# Reshaping a nanobody against a DUF4258 domain-containing protein

Let's begin with the surface this nanobody covered: a stretch of a DUF4258 domain-containing protein from Actinomycetota, where strands and loops set acidic side chains among small hydrophobic ones, next to a helix. Every structure and binding outcome here was computed, with no affinity experiment behind it.

The target: MVLTDHVFDKVRSIDMTLAEFEELLGGGAVIEEAAVDDGVKELVLIIEWTRPLHVVVVVDDIREEERIVTVYEPDKERWSADYKVRKP

The starting nanobody: QVQLVESGGGLVQAGDSLRLSCAASGLTLSDRRTGWFRQAPGREREFVASIRRSGTTYYGTDSVKGRFAISRDNAKNTMYLQMNSLKPEDTAVYYCAALPTRRGRGDHDYWGQGTQVTVSS

This is the structural model for those sequences.
């Protein structure tokens, strides 16, 4: 798992250790996927934290790496009640 | 018991095509990140292609893209690798794999026994 300093700071800002983040990400549900130049981009839902989280991950099967692009709390106004589907 | 069984390998000439099959039992292929890897003698295992639950595909090196096509038949619980325009450098043992969709939840990697593909010039 590869994180930028920006993403690392985001994880710390929600009082989550890196170990907790890795574990929760491992149990997260992939709700969107698309092929990109350097892998498959996934949107992962983590529901097992105190609040729902979305994590954008690029899975690079060639390098056997996962790069975390961003972490954010999904907006209830933009997402379904289960946070899996975008609202119009 | 989980079992992945590759078939379709063999000896062919450069320019030929082969289709590899990976039949699964004990798990449902569409529930996992699945794909093909290969290993030539004296080299490290390399990624060839993967197919996701959604049907999203991803391919390794540029030389594999455009010549190889991965697919899955969910009714038969079988994954395929169509290999066209084969070259001697494609010579390797080809393995199918069923990997966890997401790491860290105790799911195991499952691998087939491998099938030899030999491409002579």
């Amino acid at each position: 798992m590869v994180l930028t300093d920006h993403v690392f700071d985001k994880v710390r800002s929600i009082d989550m250790t890196l170990a907790e983040f890795e574990e929760l990400l491992g149990g997260g549900a992939v709700i969107e996927e698309a092929a990109v130049d350097d892998g498959v981009k996934e949107l992962v839902l983590i529901i097992e934290w105190t609040r729902p989280l979305h994590v954008v991950v690029v899975v690079d099967d060639i390098r056997e790496e996962e790069r975390i692009v961003t972490v954010y709390e999904p907006d209830k106004e933009r997402w379904s009640a289960d946070y899996k589907v975008r609202k119009p | 018991q989980v079992q992945l069984v590759e078939s379709g390998g063999g000896l062919v000439q450069a320019g030929d095509s082969l289709r590899l099959s990976c039949a699964a039992s004990g798990l449902t292929l569409s529930d996992r990140r699945t794909g093909w890897f290969r290993q030539a003698p004296g080299r490290e295992r390399e990624f060839v292609a993967s197919i996701r639950r959604s049907g999203t595909t991803y391919y390794g090196t540029d030389s594999v893209k455009g010549r190889f096509a991965i697919s899955r038949d969910n009714a038969k619980n079988t994954m395929y690798l169509q290999m066209n325009s084969l070259k001697p450098e494609d010579t390797a043992v080809y393995y199918c794999a069923a990997l966890p969709t997401r790491r860290g939840r105790g799911d195991h990697d499952y691998w087939g026994q491998g099938t030899q593909v030999t491409v002579s010039s």

Numbering runs sequentially along each chain, without an antibody scheme. At the start, the binder's CDR2 lay across target E33 to V40, its CDR3 reached toward L25, G26, E42 and E66, and its CDR1 and framework met D61 to E64. Each candidate was built on the best design so far, the current lead, and compared with it.

## R33→K

In CDR1, binder R33 formed a salt bridge with target D61. The predicted effect of R33→K on binding was strongly negative. No reliable complex emerged, and the starting design stayed the lead. Lysine is also positive, so charge alone apparently did not explain the difference.

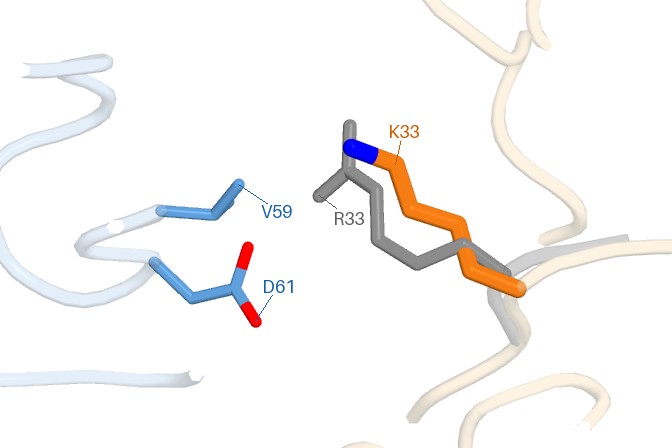
R33→K overlaid on the earlier complex near target V59 and D61, with the old side chain gray, the new one orange and target residues blue. In every panel, a dashed line is a polar contact in that particular model; the text counts only contacts that most of the models share.

## Y59→R

Binder Y59, in CDR2, only grazed target I62. Here's what Y59→R did: it sharply lowered predicted affinity, leaving no dependable placement on the target. So faint a contact hardly explains that, though the ring may have supported the nanobody's own structure.

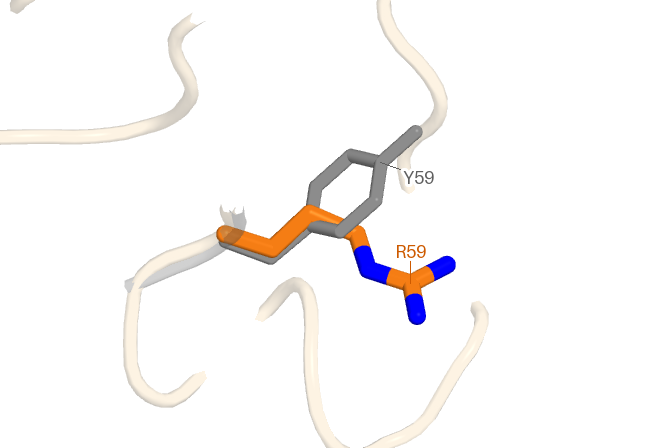
Y59→R overlaid on the earlier complex, with no target residue close enough to draw.

## S54→Q/R102→L/R105→N

S54, in CDR2, hydrogen-bonded to target E33. In CDR3, R102 paired with target E42 and E66 and rested on L25 and G26, while R105 lay against G26 and G27. With S54→Q/R102→L/R105→N, engagement was expected to be severely impaired, and the binder found no convincing position. Losing positive charge opposite an acidic surface is a plausible cause, but no single swap can be blamed.

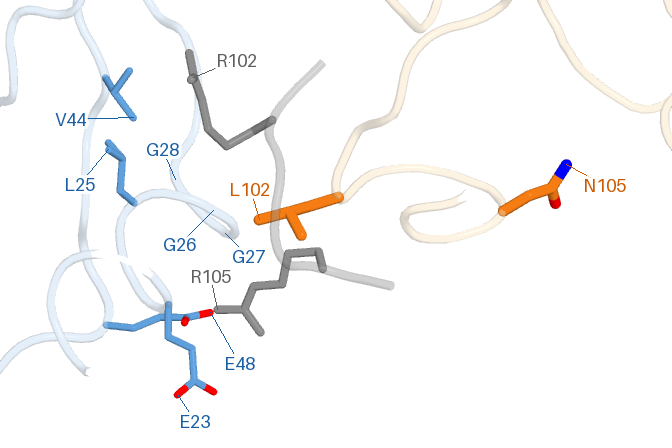
R102→L and R105→N overlaid on the earlier complex, near target L25, G26 and G27.

## T101→Y/G104→F/R105→L

Within CDR3, T101 brushed target V30 and E42, G104 skimmed G26, and R105 lay on G26 and G27. The computed verdict on T101→Y/G104→F/R105→L was an improved binder, and it became the current lead.

F104 now nestled against target M1, E22, L25 and E66, while L105 rested on G26 and Y101 just reached E66. Binder R103 gained contact with E64 and a backbone hydrogen bond to E66, and T56 a hydrogen bond to E33. In exchange, binder R52 lost its salt bridge to D61, and R102 let go of G26 and E66. A ring covering surface that glycine left bare could explain the gain, although these swaps arrived together.

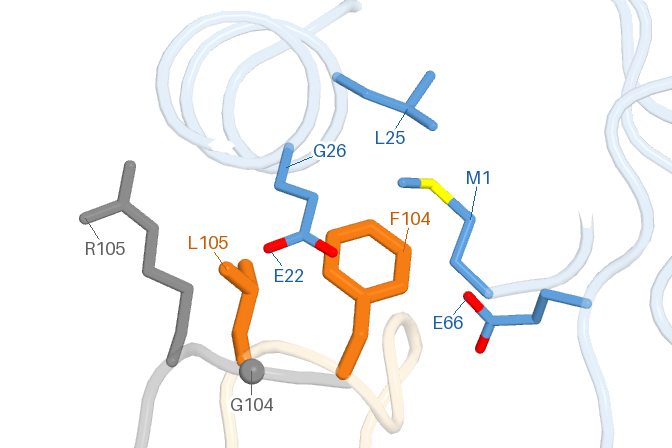
G104→F and R105→L, with the old binder overlaid on the new complex, near target M1, E22, L25, G26 and E66.

## R103→Y/F104→G/L105→N

In CDR3, R103 had a salt bridge to target E64 and a backbone hydrogen bond to E66. F104 covered the patch around M1 and L25, and L105 touched G26. Against the target, R103→Y/F104→G/L105→N was predicted to perform far worse than the current lead, with no trustworthy complex. Removing both charge and hydrophobic bulk probably left the loop little to hold with.

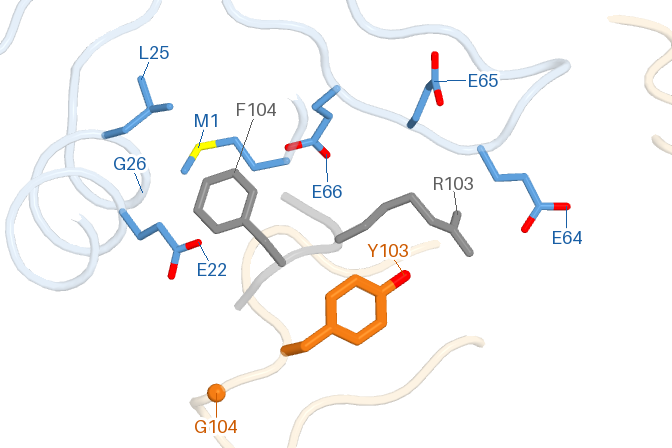
R103→Y and F104→G overlaid on the earlier complex, near target M1, L25, E64 and E66.

## R33→E/Y101→V/R103→Y

CDR1's R33 touched target V59 and paired with D61. In CDR3, Y101 grazed E66, and R103 held E64 and E66. The modelled effect of R33→E/Y101→V/R103→Y was heavily negative, and no clear binding arrangement appeared. Adding an acid near D61 while removing arginines may have turned attraction into repulsion, though the individual contributions remained unknown.

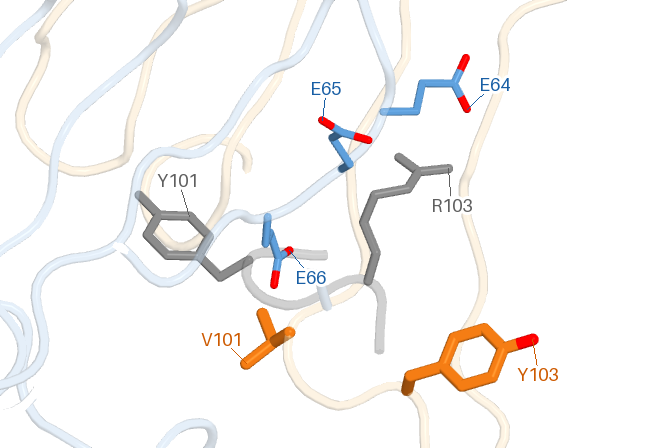
R103→Y and Y101→V overlaid on the earlier complex, near target E64, E65 and E66.

## H108→Y

H108, late in CDR3, had no consistent contact with the target. What H108→Y did was cut predicted affinity drastically, leaving the binder's placement uncertain. The contacts offer no explanation, though a change in loop shape is possible.

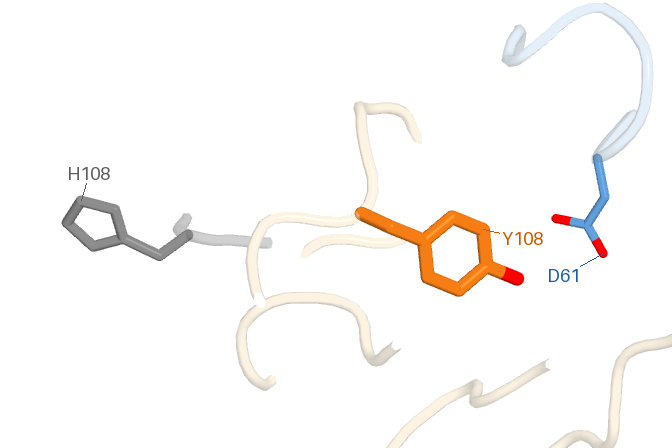
H108→Y overlaid on the earlier complex, near target D61.

## P100→A/F104→G/L105→N

In CDR3, P100 made no lasting target contact, F104 sat on M1, E22, L25 and E66, and L105 on G26. Once the binder took on P100→A/F104→G/L105→N, its predicted engagement was badly impaired, with no credible docking. R103 was kept this time, so it apparently could not hold a loop made both more flexible and less hydrophobic.

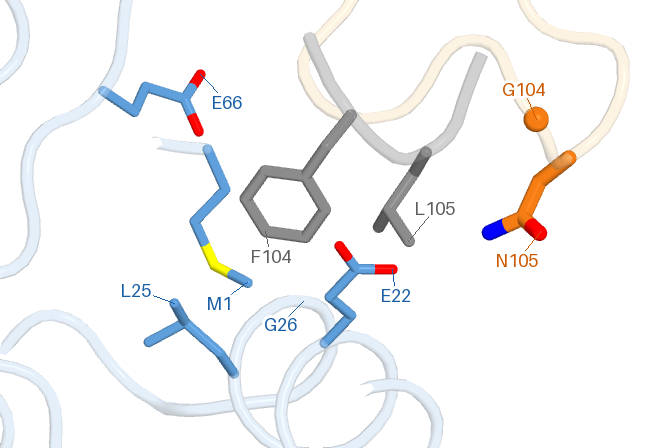
F104→G and L105→N overlaid on the earlier complex, near target M1, E22, L25 and G26.

## S54→R/R102→S/F104→V

CDR2's S54 hydrogen-bonded to target E33. In CDR3, R102 paired with E42 and F104 covered the patch around L25. For S54→R/R102→S/F104→V, the computed verdict was a greatly impaired binder without a reliable complex. Net charge was unchanged, which suggests that side-chain position and shape mattered beyond the overall charge.

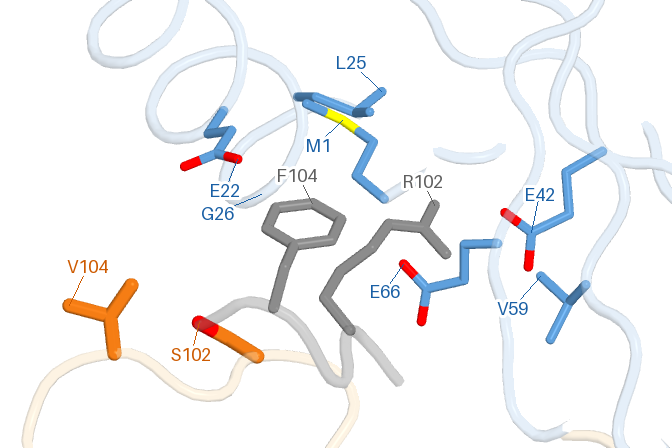
R102→S and F104→V overlaid on the earlier complex, near target M1, L25, E42 and E66.

## Y101→F

Y101, in CDR3, made only glancing contact with target E66. The Y101→F form was predicted to perform on a par with the current lead, which kept its place. Phenylalanine grazed E66 too, and binder R52 lost contact with V59. The tyrosine hydroxyl seemed to contribute little.

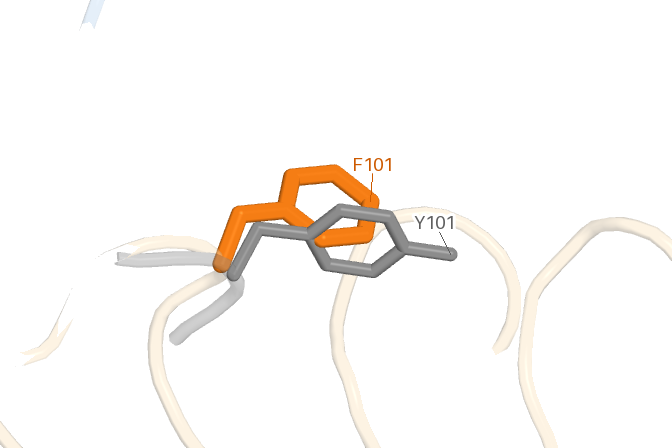
Y101→F, with no target residue close enough to draw.

## R33→P

Back in CDR1, R33 still leaned on target V59 and paired with D61. The predicted effect of R33→P was positive, and this candidate became the current lead.

Proline made no regular target contact. Binder R103 gained a salt bridge to E66, while R52 lost its own to E33. So a positive charge at binder position 33 was dispensable, at least with the remodelled CDR3. Proline may have stiffened CDR1 or left room for CDR3, as the long, flexible lysine and glutamate would not, though those were tried in earlier designs.

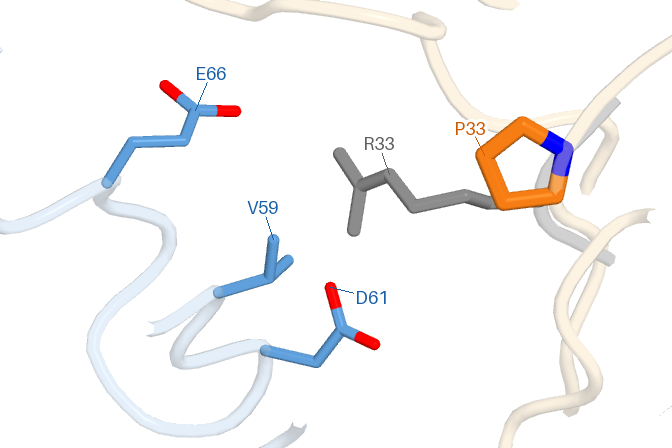
R33→P, near target V59, D61 and E66.

## R102→N

CDR3's R102 formed a salt bridge with target E42. Here's what R102→N did: it lowered predicted affinity. The binder adopted a different arrangement, with N102 touching target I31 and forming a backbone-to-backbone hydrogen bond with V30. The short, neutral side chain could not replace the salt bridge, and the new contacts apparently did not compensate.

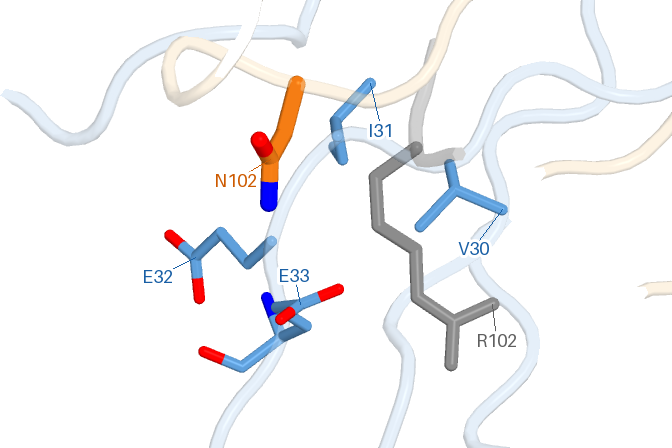
R102→N, with the old binder overlaid on the new complex, near target V30, I31, E32 and E33.

## S50→L

S50, in CDR2, hydrogen-bonded to target D61. With S50→L, engagement was expected to be impaired, so the lead stood.

Leucine pressed against D61 without that bond, and framework F47 lost contact with the same residue. Other contacts shuffled, including a restored salt bridge from binder R52 to E33. Covering a carboxylate with hydrocarbon while removing its polar partner was the likely cost.

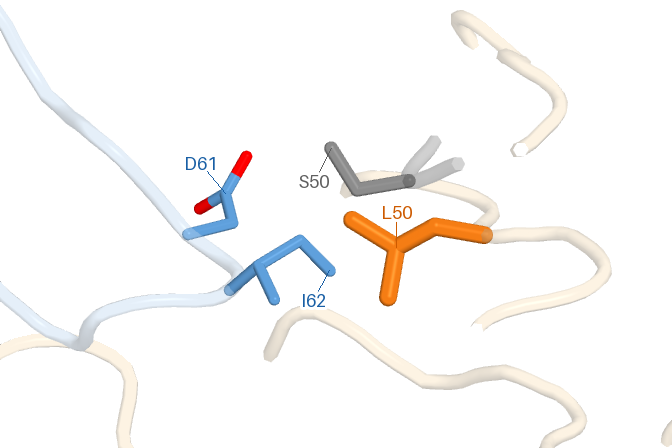
S50→L, near target D61 and I62.

## F104→H

CDR3's F104 lay against target M1, E22, L25 and E66. The computed verdict on F104→H was a much weaker binder.

The nanobody shifted, histidine only brushed target V30, and binder T56 lost A34. This swap isolated position 104, and suggested that the patch needed a large hydrophobic side chain, beyond simply an aromatic ring. That also fits the combinations containing glycine or valine there.

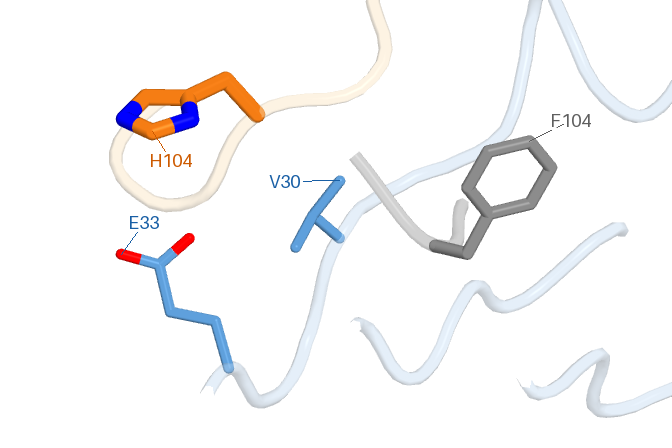
F104→H, with the old binder overlaid on the new complex, near target V30 and E33.

## R52→F/Y58→E/R103→Y

In CDR2, R52 paired with target E42 and touched E33, V40 and V59. Y58 hydrogen-bonded to the backbone of D37 and G39 and lay across D38, G39, V40 and I62. CDR3's R103 paired with D61 and E66 and touched E64. The R52→F/Y58→E/R103→Y form was predicted to perform far below the current lead, with no convincing complex. Trading arginines for rings and adding an acid probably suited this negative surface poorly, but the swaps cannot be separated.

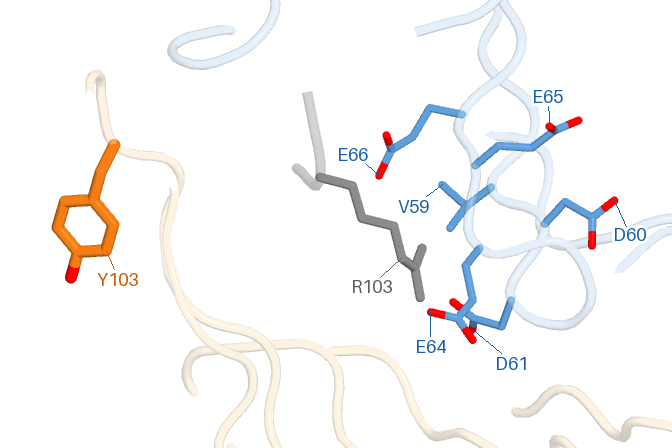
R103→Y overlaid on the earlier complex, near target D61, E64 and E66.

## Y58→L

CDR2's Y58 gripped the target from D37 to V40 and also touched I62. The modelled effect of Y58→L was strongly negative.

Leucine kept only contact with G39. Binder R103 lost its salt bridge to E66 and T56 lost A34, despite new contacts from R52 to E33 and F104 to G26. Tyrosine's broad ring and hydrogen bonding seem to have provided a fit that hydrophobicity alone could not.

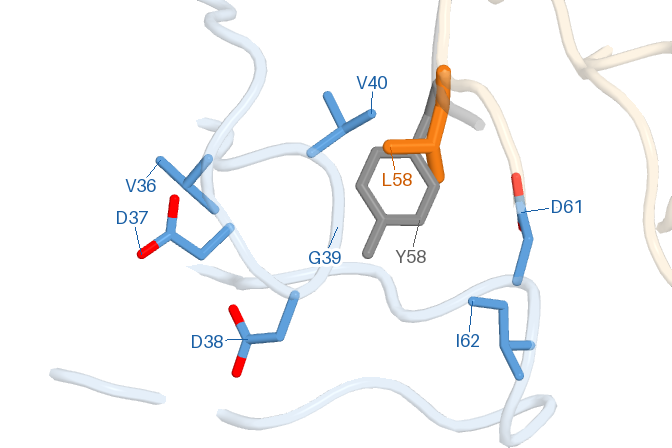
Y58→L, near target D37, D38, G39, V40 and I62.

## R102→K

In CDR3, R102 held its salt bridge to target E42. What R102→K did was lower predicted affinity steeply.

The binder moved, lysine merely skimmed target G26, and binder T56 lost contact with E33 and A34. Keeping the charge fared even worse than asparagine had. Both results suggest that E42 needed arginine's reach and flat, hydrogen-bonding guanidinium group.

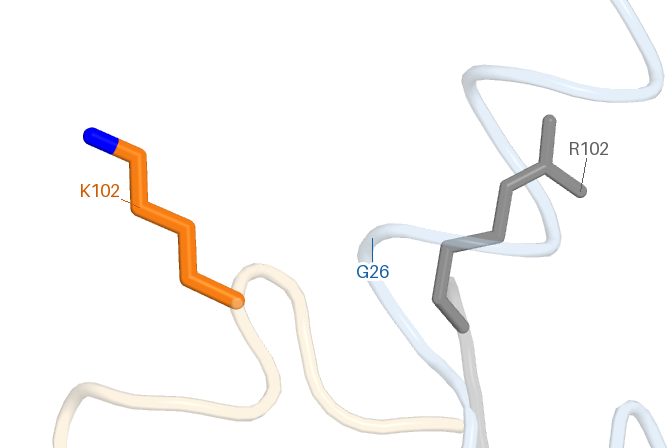
R102→K, with the old binder overlaid on the new complex, near target G26.

## T56→N

T56, in CDR2, hydrogen-bonded to target E33 and fitted against E33, A34, A35 and V40. With T56→N, predicted engagement was severely impaired, and the lead stayed unchanged.

Asparagine kept the hydrogen bond but lost the close fit. Binder Y58 gained contacts with E33 and A35, and L99 with D61, but F47 and S50 lost D61, and R52 lost V40. Threonine's branched shape and methyl group probably helped seat CDR2.

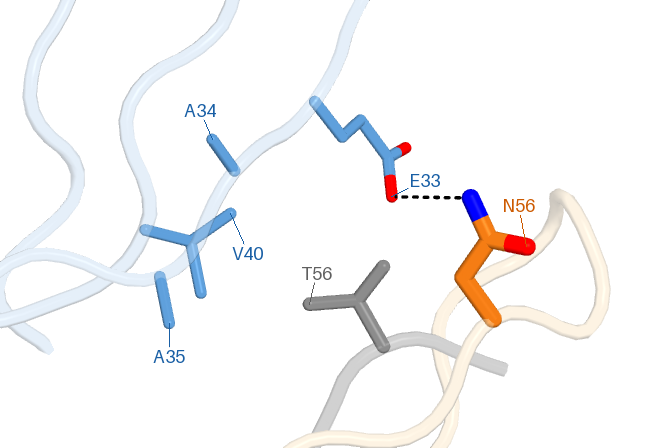
T56→N, near target E33, A34, A35 and V40.

## What this target wants

The best design overall carried R33→P/T101→Y/G104→F/R105→L. It was predicted to bind far better than the starting nanobody, with moderate confidence in the modelled interface.

Its sequence: QVQLVESGGGLVQAGDSLRLSCAASGLTLSDRPTGWFRQAPGREREFVASIRRSGTTYYGTDSVKGRFAISRDNAKNTMYLQMNSLKPEDTAVYYCAALPYRRFLGDHDYWGQGTQVTVSS

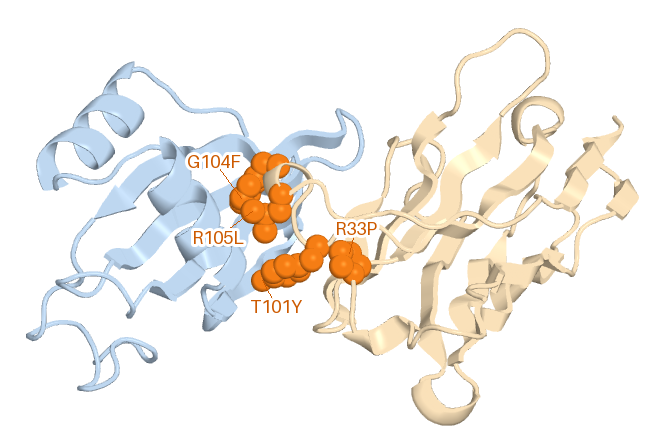
The whole final complex, with the target pale blue, the binder pale orange and side chains that differ from the start as orange spheres.

The predictions favored a CDR3 combining precisely placed charge with hydrophobic cover: arginine at 102 for target E42, and phenylalanine at 104 for the patch around M1 and L25. R103 reached target D61, E64 and E66, and L105 covered G26, but neither was changed alone. Position 101 accepted either tyrosine or phenylalanine, and alongside this loop, proline was preferred to arginine at CDR1 position 33.

In CDR2, they favored a small hydrogen-bond donor at 50 for target D61, threonine at 56 for E33 to A35, and tyrosine at 58 for D37 to V40. Binder R52 and S54 also met target acids, as did framework R45, while F47 lay on D61 and I62, though their separate contributions were untested.

The predictions argued against treating lysine as interchangeable with arginine, putting leucine in place of the serine facing D61, or shrinking the rings at 58 and 104. Combinations that removed arginines and added acids fared poorly too. Even Y59 and H108, with little or no target contact, were best left alone.